The target was a Rap1a immunity protein domain-containing protein from Bosea sp. BK604, possibly a single domain of it. The binding site was a mostly helical face with neighbouring loops, and the binder was an 81-residue helical minibinder.

Target sequence: MRRWLALAGFVAVMVTATSARAEMAAKLWLERYDAAGDGKPVYEIQIRSIENGISWVQASLKTEKTICPPGNLVLQDKQIVSILREASRRNPDIADAPLGAALFYSLRGVFPCDKR

Starting binder: MTIEEAAEAFAKAGLGYGLKNFLQRLLKVLQNLPDSNEDLQEFIEYYFPGMSKKEVIELLKRAIAALEKYYAEHGDDDDDQ

Backbone model:
């Protein structure tokens, strides 16, 4: 097995939210999450990886950040899902967006930075 | 680039403990769900194309071990967390 293929899979998991990669739409993801039963942890680890990627990139941007949560807030998995669900309910463009973009816009909507 | 080299790069960037915690959570999810779980099958096919669940588990264990080795050799004097 080629090590580059294994490495690409490993890196993709860690930075999926910042990668230009096709993902299912947020509303489909939410439907599958709600229906998943004992598979819910798969969806939770997926959205956690995306939130981690967004947070890590945002931390590197200093004054160019667009998502400014209060203090050292650490979102729980269910809080991430709730943020995505509420944003998707209010904005069809978010609901129809790929999961990573949808979560990014959802987080930006909830934790906007100061007007600058 | 090997899995070990990627893990070392994350550790040097100050993301090593965050990555290790995530990998341990992912490993637990893979170990606690049966191979027949359709959500897990789709997850693996999307993020680890061409790999079996067993191969993904072994990859995660290698990555975690590489992070642990890095910190054992370099201590926690770099950016932890």
């Amino acid at each position: 097995m080629r090590r580059w293929l294994a490495l690409a899979g490993f890196v993709a998991v860690m930075v999926t939210a910042t990668s230009a990669r096709a993902e299912m739409a947020a509303k489909l993801w939410l439907e599958r999450y709600d229906a998943a039963g004992d598979g819910k942890p798969v969806y939770e680890i997926q959205i956690r990886s995306i939130e981690n990627g967004i947070s890590w990139v945002q931390a590197s941007l200093k004054t160019e950040k667009t998502i400014c949560p209060p203090g050292n807030l650490v979102l729980q998995d269910k809080q991430i899902v709730s943020i995505l669900r509420e944003a998707s309910r209010r904005n069809p463009d978010i609901a129809d967006a790929p999961l990573g973009a949808a979560l990014f816009y959802s987080l930006r909507g909830v934790f906007p930075c100061d007007k600058r | 680039m090997t899995i070990e080299e990627a893990a070392e790069a994350f550790a040097k960037a100050g993301l090593g403990y965050g990555l290790k915690n995530f990998l341990q959570r992912l490993l637990k999810v893979l170990q606690n769900l049966p191979d027949s779980n359709e959500d897990l099958q789709e997850f693996i096919e999307y993020y680890f194309p061409g790999m079996s669940k067993k191969e993904v588990i072994e990859l995660l264990k290698r990555a975690i071990a590489a992070l642990e080795k890095y910190y054992a050799e370099h201590g926690d004097d770099d950016d932890d967390q």

The structures, and the effect of every sequence change, were inferred from computer predictions rather than measured. Each mutant was made from the best design so far, the current lead, beginning with the starting binder. Mutations always refer to binder residues.

In silico, the affinity of the N37H/Y46Q mutant was on par with the current lead, and neither mutation was kept. The binder's loop residue N37 had only grazed target D38 and G39, whereas histidine hydrogen-bonded to D38. In helix 3, Y46 had packed on target R21 and A22 and bonded to the A22 backbone, and glutamine kept no steady contact. The gain and the loss may have cancelled.

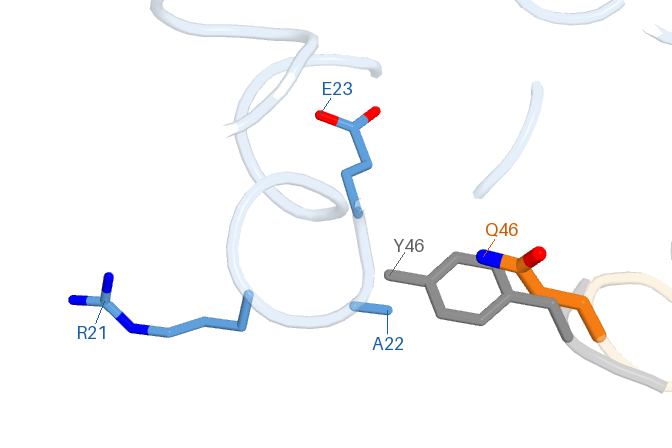
Y46Q beside target R21, A22 and E23, with the old side chain in gray, the new one in orange and target residues in blue. Each close-up shows one of several predicted models, with close polar atoms joined by dashes; the text goes by what most predictions agree on, which may be fewer bonds.

L19M/N37H/Y47D yielded a binder predicted to grip the target less firmly than the current lead. In helix 2, M19 kept leucine's contacts with target F10 and M14 and added W56, while H37 again bonded to target D38. Y47 in helix 3 had packed on target V13, T16 and Q46 and hydrogen-bonded to Q46, but aspartate touched only T16. Losing the ring's reach plausibly outweighed the gains, which included a salt bridge from binder E42 to target R21.

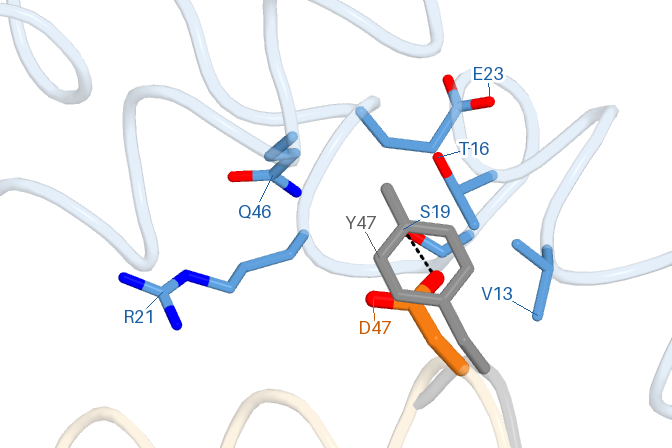
Y47D with target V13, T16, S19, R21, E23 and Q46.

The predicted binding outlook for L15E/L19M/L23M was strongly negative. All three sat in helix 2. E15 still lay against target W56, but brought a charge where leucine had offered a nonpolar surface. M19 and M23 lost the leucines' packing on target F10, and position 19 also lost M14. The combination seemed to loosen this hydrophobic patch.

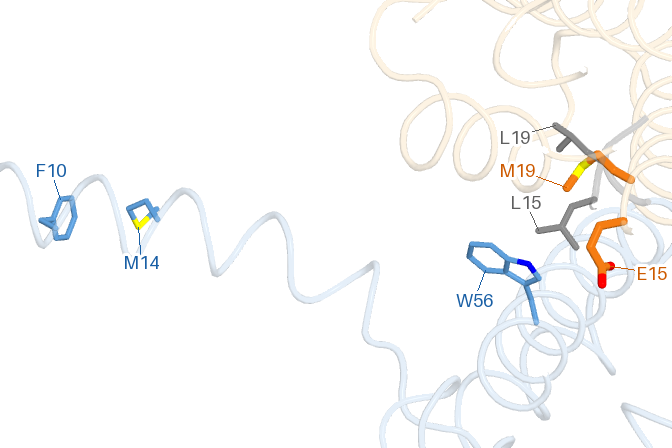
L19M and L15E with target F10, M14 and W56.

Against the current lead, F22L/D39T was predicted to be far weaker. F22 in helix 2 had spanned target V13, M14, I45, R48 and S49, while D39 in helix 3 had packed on V42 and Y43 and hydrogen-bonded to Y43. The mutant could not be placed reliably on the target. Leucine may have covered too little surface, or threonine may have missed the hydrogen bond.

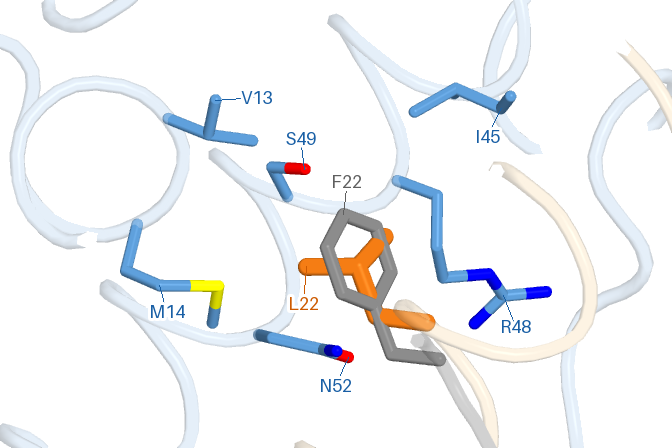
F22L with target V13, M14, I45, R48, S49 and N52.

In silico, the affinity of L19V/R25H/D39Y fell far below the current lead, and its binding mode was uncertain. Valine shortened the side chain that had reached target F10 and M14. Histidine replaced a helix 2 arginine that had packed on target I45 and paired with D77, though close to the like-charged R48. Tyrosine put a bulky ring where a small acid had bonded to target Y43. Any of these could have contributed.

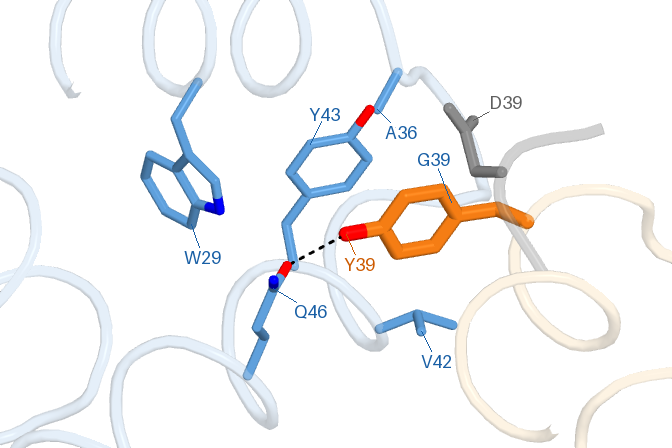
D39Y with target W29, A36, G39, V42, Y43 and Q46.

M51N/A63G gave a binder expected to hold the target less firmly than the current lead. Loop position 51 had no steady target contact before or after. A63 in helix 4 had packed on target F10, and glycine lost that contact. The binder shifted, and its I3, L19 and F48 also lost packing. Glycine tends to destabilize helices, so part of the cost may have lain in the binder's own fold.

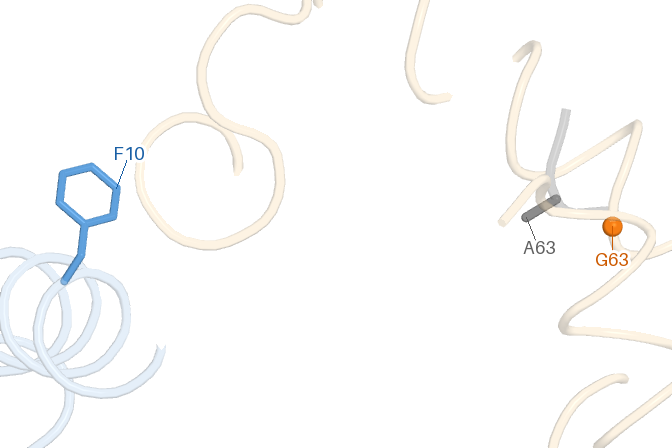
A63G with target F10.

For L15M/G18R/F48Y, the predicted binding outlook was positive, and this mutant became the current lead. G18 in helix 2 had only brushed target W56. Arginine packed on W56 and N52, hydrogen-bonded to N52 and formed a salt bridge with E51, despite lying near target R48. M15 stayed on W56, while loop residue Y48 gave up phenylalanine's contacts with target G9 and V13. The binder shifted and lost some packing on target F10 and M14. Arginine's long stem and charged tip offered the likeliest explanation for the gain, although G18R was never tested alone.

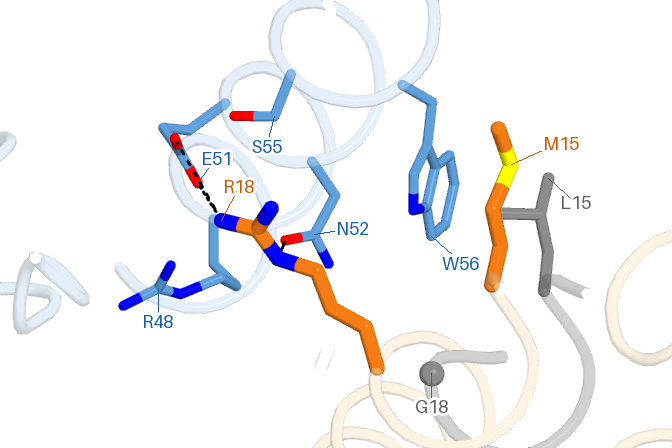
G18R and L15M with target R48, E51, N52, S55 and W56.

R25H/E42T/P49Q was computed to be weaker than the current lead. H25 still packed on target I45, but shed both the salt bridge to D77 and the proximity to R48. T42 in helix 3 lost glutamate's salt bridge to target R32, and loop position 49 made no steady contact either way. The pose moved, and binder V29 left target V42. The lost charge pairs may have accounted for the decline.

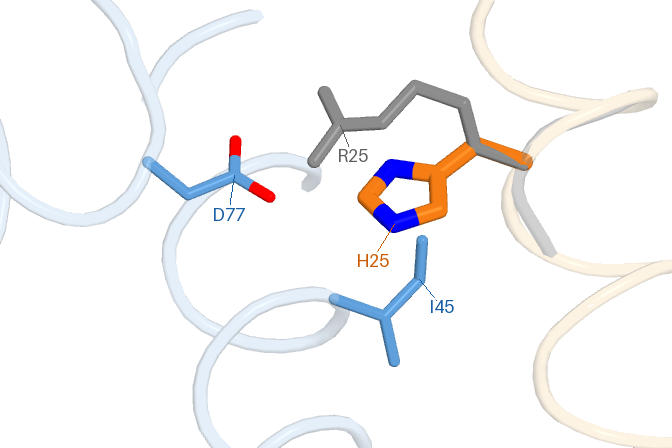
R25H with target I45 and D77, the old binder laid onto the new pose.

In silico, the F10M/L33Q mutant's affinity dropped sharply relative to the current lead. The binder's F10, in helix 1, had packed on target W56, and methionine kept that contact while adding target G9 and F10. Loop residue L33 had only skimmed target D38 and V42, whereas glutamine bonded to the D38 backbone and packed on V42. These gains did not explain the result. The binder did shift, however, and its D39 lost packing on target G39 and V42.

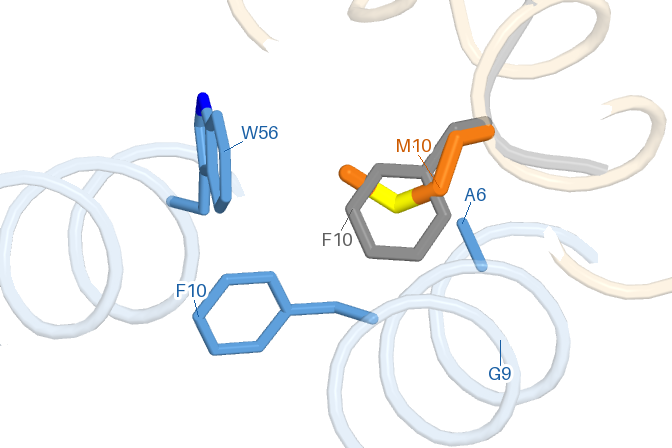
F10M with target A6, G9, F10 and W56, the old binder laid onto the new pose.

F10L/M15A/L33E produced a binder predicted to grip far less firmly than the current lead, with no dependable bound structure. Binder F10 and M15 had both rested on target W56, and smaller side chains probably covered its broad ring less well. E33 also put an acid near target D38, a possible source of repulsion.

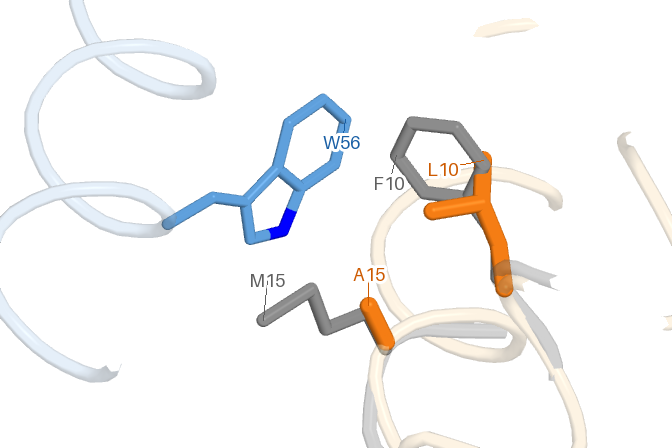
F10L and M15A with target W56, the mutant laid onto the earlier design's pose.

The computed binding outlook for L33A/D39E/L40F was strongly negative, and no convincing complex emerged. All three original residues had lain near target V42: L33 lightly touching, D39 and L40 packed against it. Glutamate's extra length may have upset the hydrogen bond to target Y43, phenylalanine may have crowded V42, or alanine may have left the loop poorly supported.

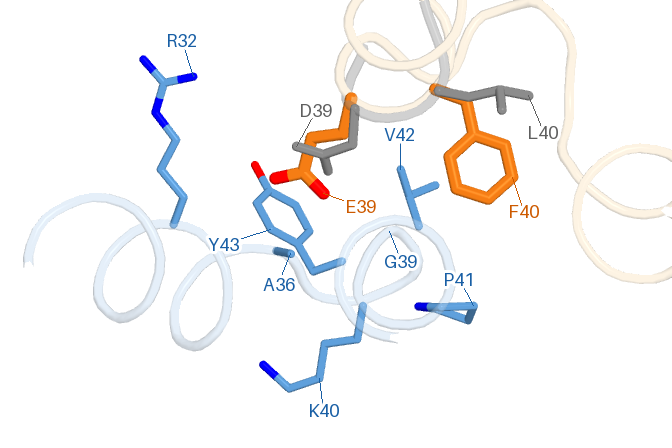
D39E and L40F with target R32, A36, G39, K40, P41, V42 and Y43, the mutant laid onto the earlier design's pose.

Compared with the current lead, R18I/R25M/N37L was predicted to be much weaker, and its position on the target was unresolved. Isoleucine could not reproduce R18's salt bridge to target E51 or its hydrogen bond to N52. Methionine removed the charge that had paired with target D77, and leucine put a nonpolar group near D38. The result fitted a need for polar groups here, without showing which mattered most.

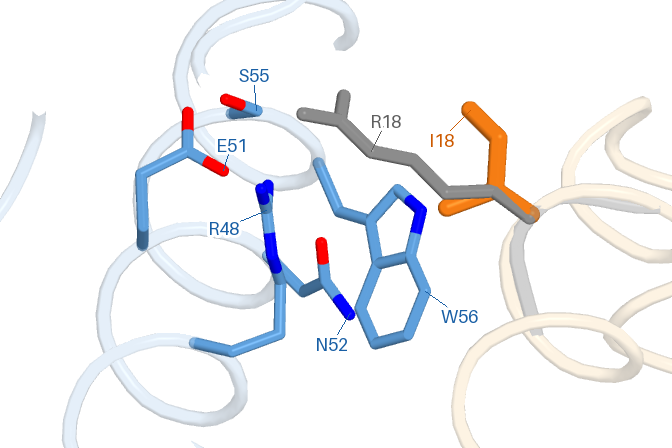
R18I with target R48, E51, N52, S55 and W56, the mutant laid onto the earlier design's pose.

In silico, L26E/L33A had far lower affinity than the current lead and no reliable docked arrangement. L26 in helix 2 had packed on target I45, and a carboxylate there would probably be costly to bury. L33A also trimmed a side chain near target D38 and V42. Every mutant that replaced L33 fared badly, so it may have mattered more than its light contacts suggested.

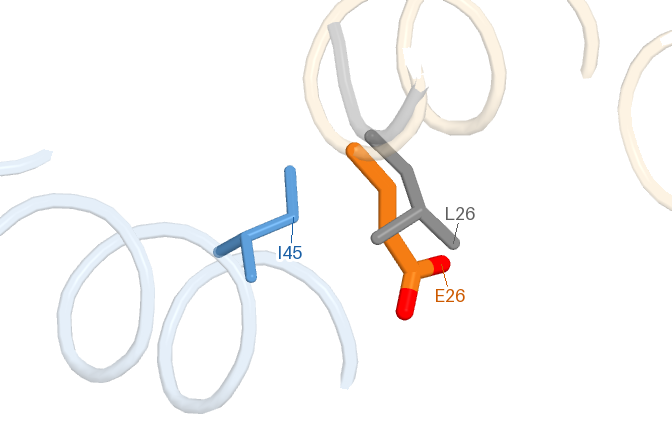
L26E with target I45, the mutant laid onto the earlier design's pose.

R25E/N37H yielded a binder predicted to grip the target more firmly, and it became the current lead. E25 only grazed target I45 and lost arginine's salt bridge to D77, but no longer set a positive charge beside R48. H37 hydrogen-bonded to target D38, and the binder shifted. Relieved repulsion and the new bond may both have helped. Neither was isolated, and earlier mutants that removed R25 or introduced H37 alongside other changes had brought no gain.

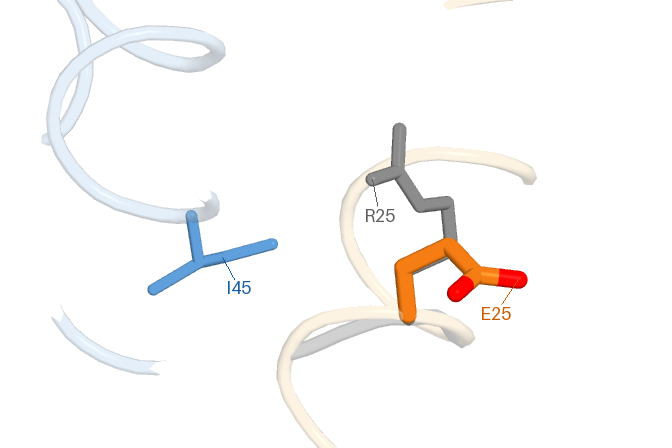
R25E with target I45, the old binder laid onto the new pose.

The predicted binding outlook for L19M/Y46Q/Y47D was strongly negative. M19 packed on target M14 and W56, where leucine now only brushed W56. Position 46 touched the target loop around S19 lightly both before and after. D47 lost tyrosine's packing and hydrogen bond with target Q46, merely skimming T16 and S19. The binder shifted, its R18 lost packing on target N52 and its L40 left V42, suggesting that the new methionine contacts could not offset losses across the site.

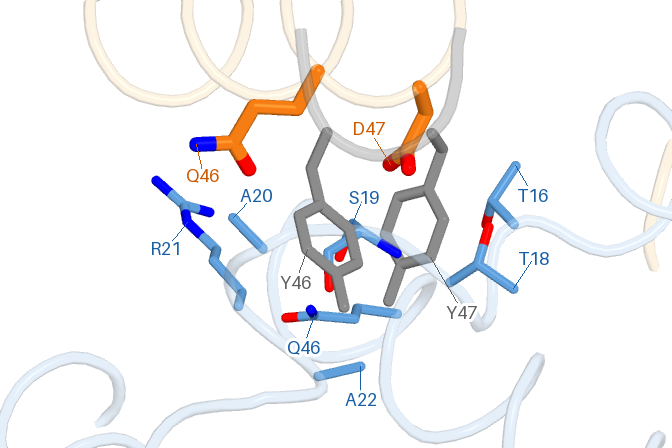
Y47D and Y46Q with target T16, T18, S19, A20, R21, A22 and Q46.

Y46Q/Y47D/S52T was computed to be weaker than the current lead. The binder's Q46 only grazed target S19, and D47 packed on S19 instead of engaging target Q46. Loop position 52 stayed clear of steady contact. As the pose changed, binder F43 lost target Q46 and L40 lost V42, so the tyrosines may have helped seat helix 3.

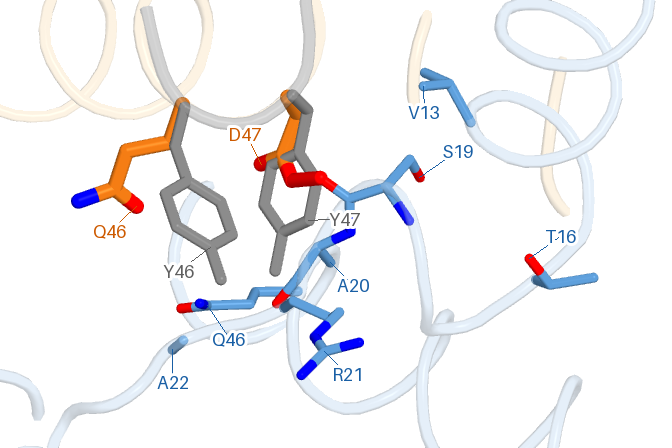
Y47D and Y46Q with target V13, T16, S19, A20, R21, A22 and Q46.

In silico, the L19M/Y46Q mutant's affinity declined relative to the current lead. M19 packed on target F10, M14 and W56, while the new glutamine only brushed target R21 and Q46. Even with Y47 retained, the binder moved and its L40 left target V42. Extra packing at position 19 again brought no predicted benefit.

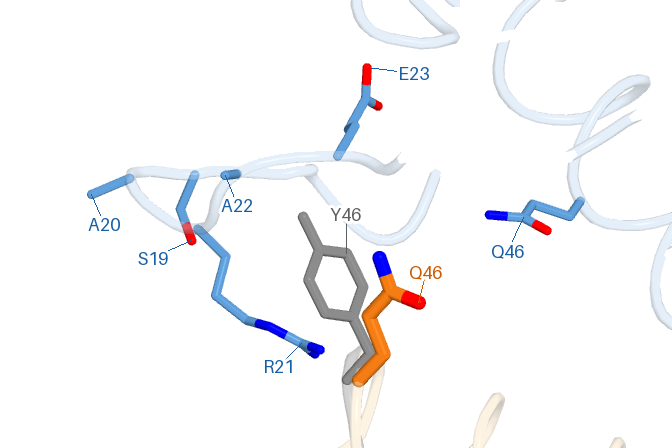
Y46Q with target S19, A20, R21, A22, E23 and Q46.

Y46Q/Y47D gave a binder expected to grip less firmly than the current lead. The glutamine only skimmed target T18. D47 packed on target S19 and bonded to its backbone, apparently a poor exchange for tyrosine's hold on target Q46, and binder L40 again left target V42. Adding S52T to this pair had made little difference, whereas adding L19M had deepened the predicted loss.

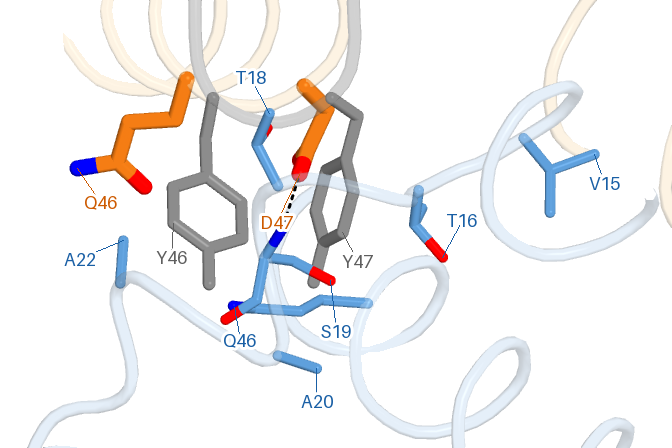
Y47D and Y46Q with target V15, T16, T18, S19, A20, A22 and Q46.

For L23A/D76P, the computed binding outlook was strongly negative. Neither position 23 in helix 2 nor loop position 76 had a steady target contact before or after, so contacts did not explain the result. The pose shifted, perhaps because the smaller alanine or the rigid proline altered the binder's own structure.

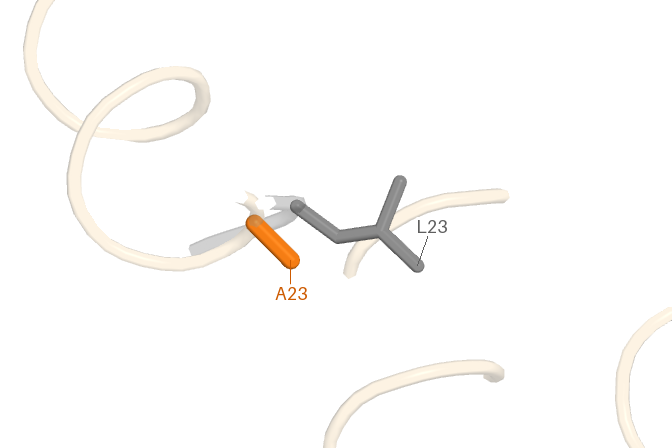
L23A, with no target residue close enough to be drawn.

The best design overall carried L15M, G18R and F48Y together with R25E and N37H. It was predicted to bind far better than the starting binder, with a confidently modelled interface.

Final binder: MTIEEAAEAFAKAGMGYRLKNFLQELLKVLQNLPDSHEDLQEFIEYYYPGMSKKEVIELLKRAIAALEKYYAEHGDDDDDQ

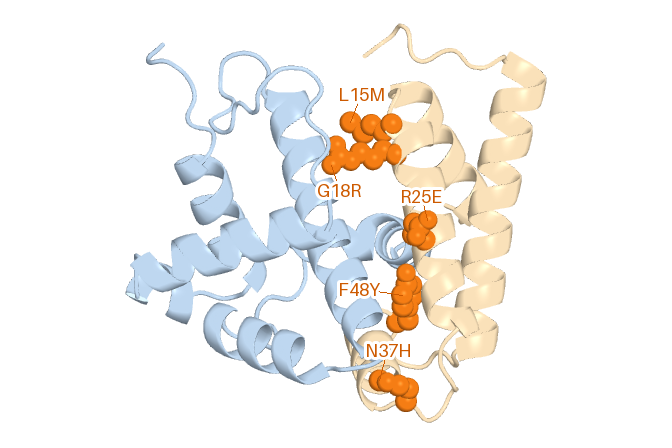
The whole final complex, with the target in pale blue, the binder in pale orange and side chains that differ from the start as orange spheres.

The predictions favored a hydrophobic strip with polar anchors around it. Large nonpolar side chains at binder F10 and M15 covered target W56, while binder F22, L26, V29, L40 and F43 packed along target P41, V42, I45, Q46 and S49. A long, positive side chain at position 18 suited target E51, N52, S55 and W56. Binder H37 supplied a hydrogen bond to target D38, the short acid D39 bonded to target Y43, E42 paired with target R32, and the ring and hydroxyl of Y47 suited target Q46. At position 25, near target R48, the favored design had an acid in place of arginine.

Because mutations came in groups, the warnings were tentative at any one position. The predictions disfavored shrinking or charging the hydrophobic strip, replacing D39 or Y47, and making position 18 nonpolar. They also favored leaving binder L19, L23, L33 and Y46 alone despite their sparse contacts, and added contacts did not reliably mean stronger predicted binding.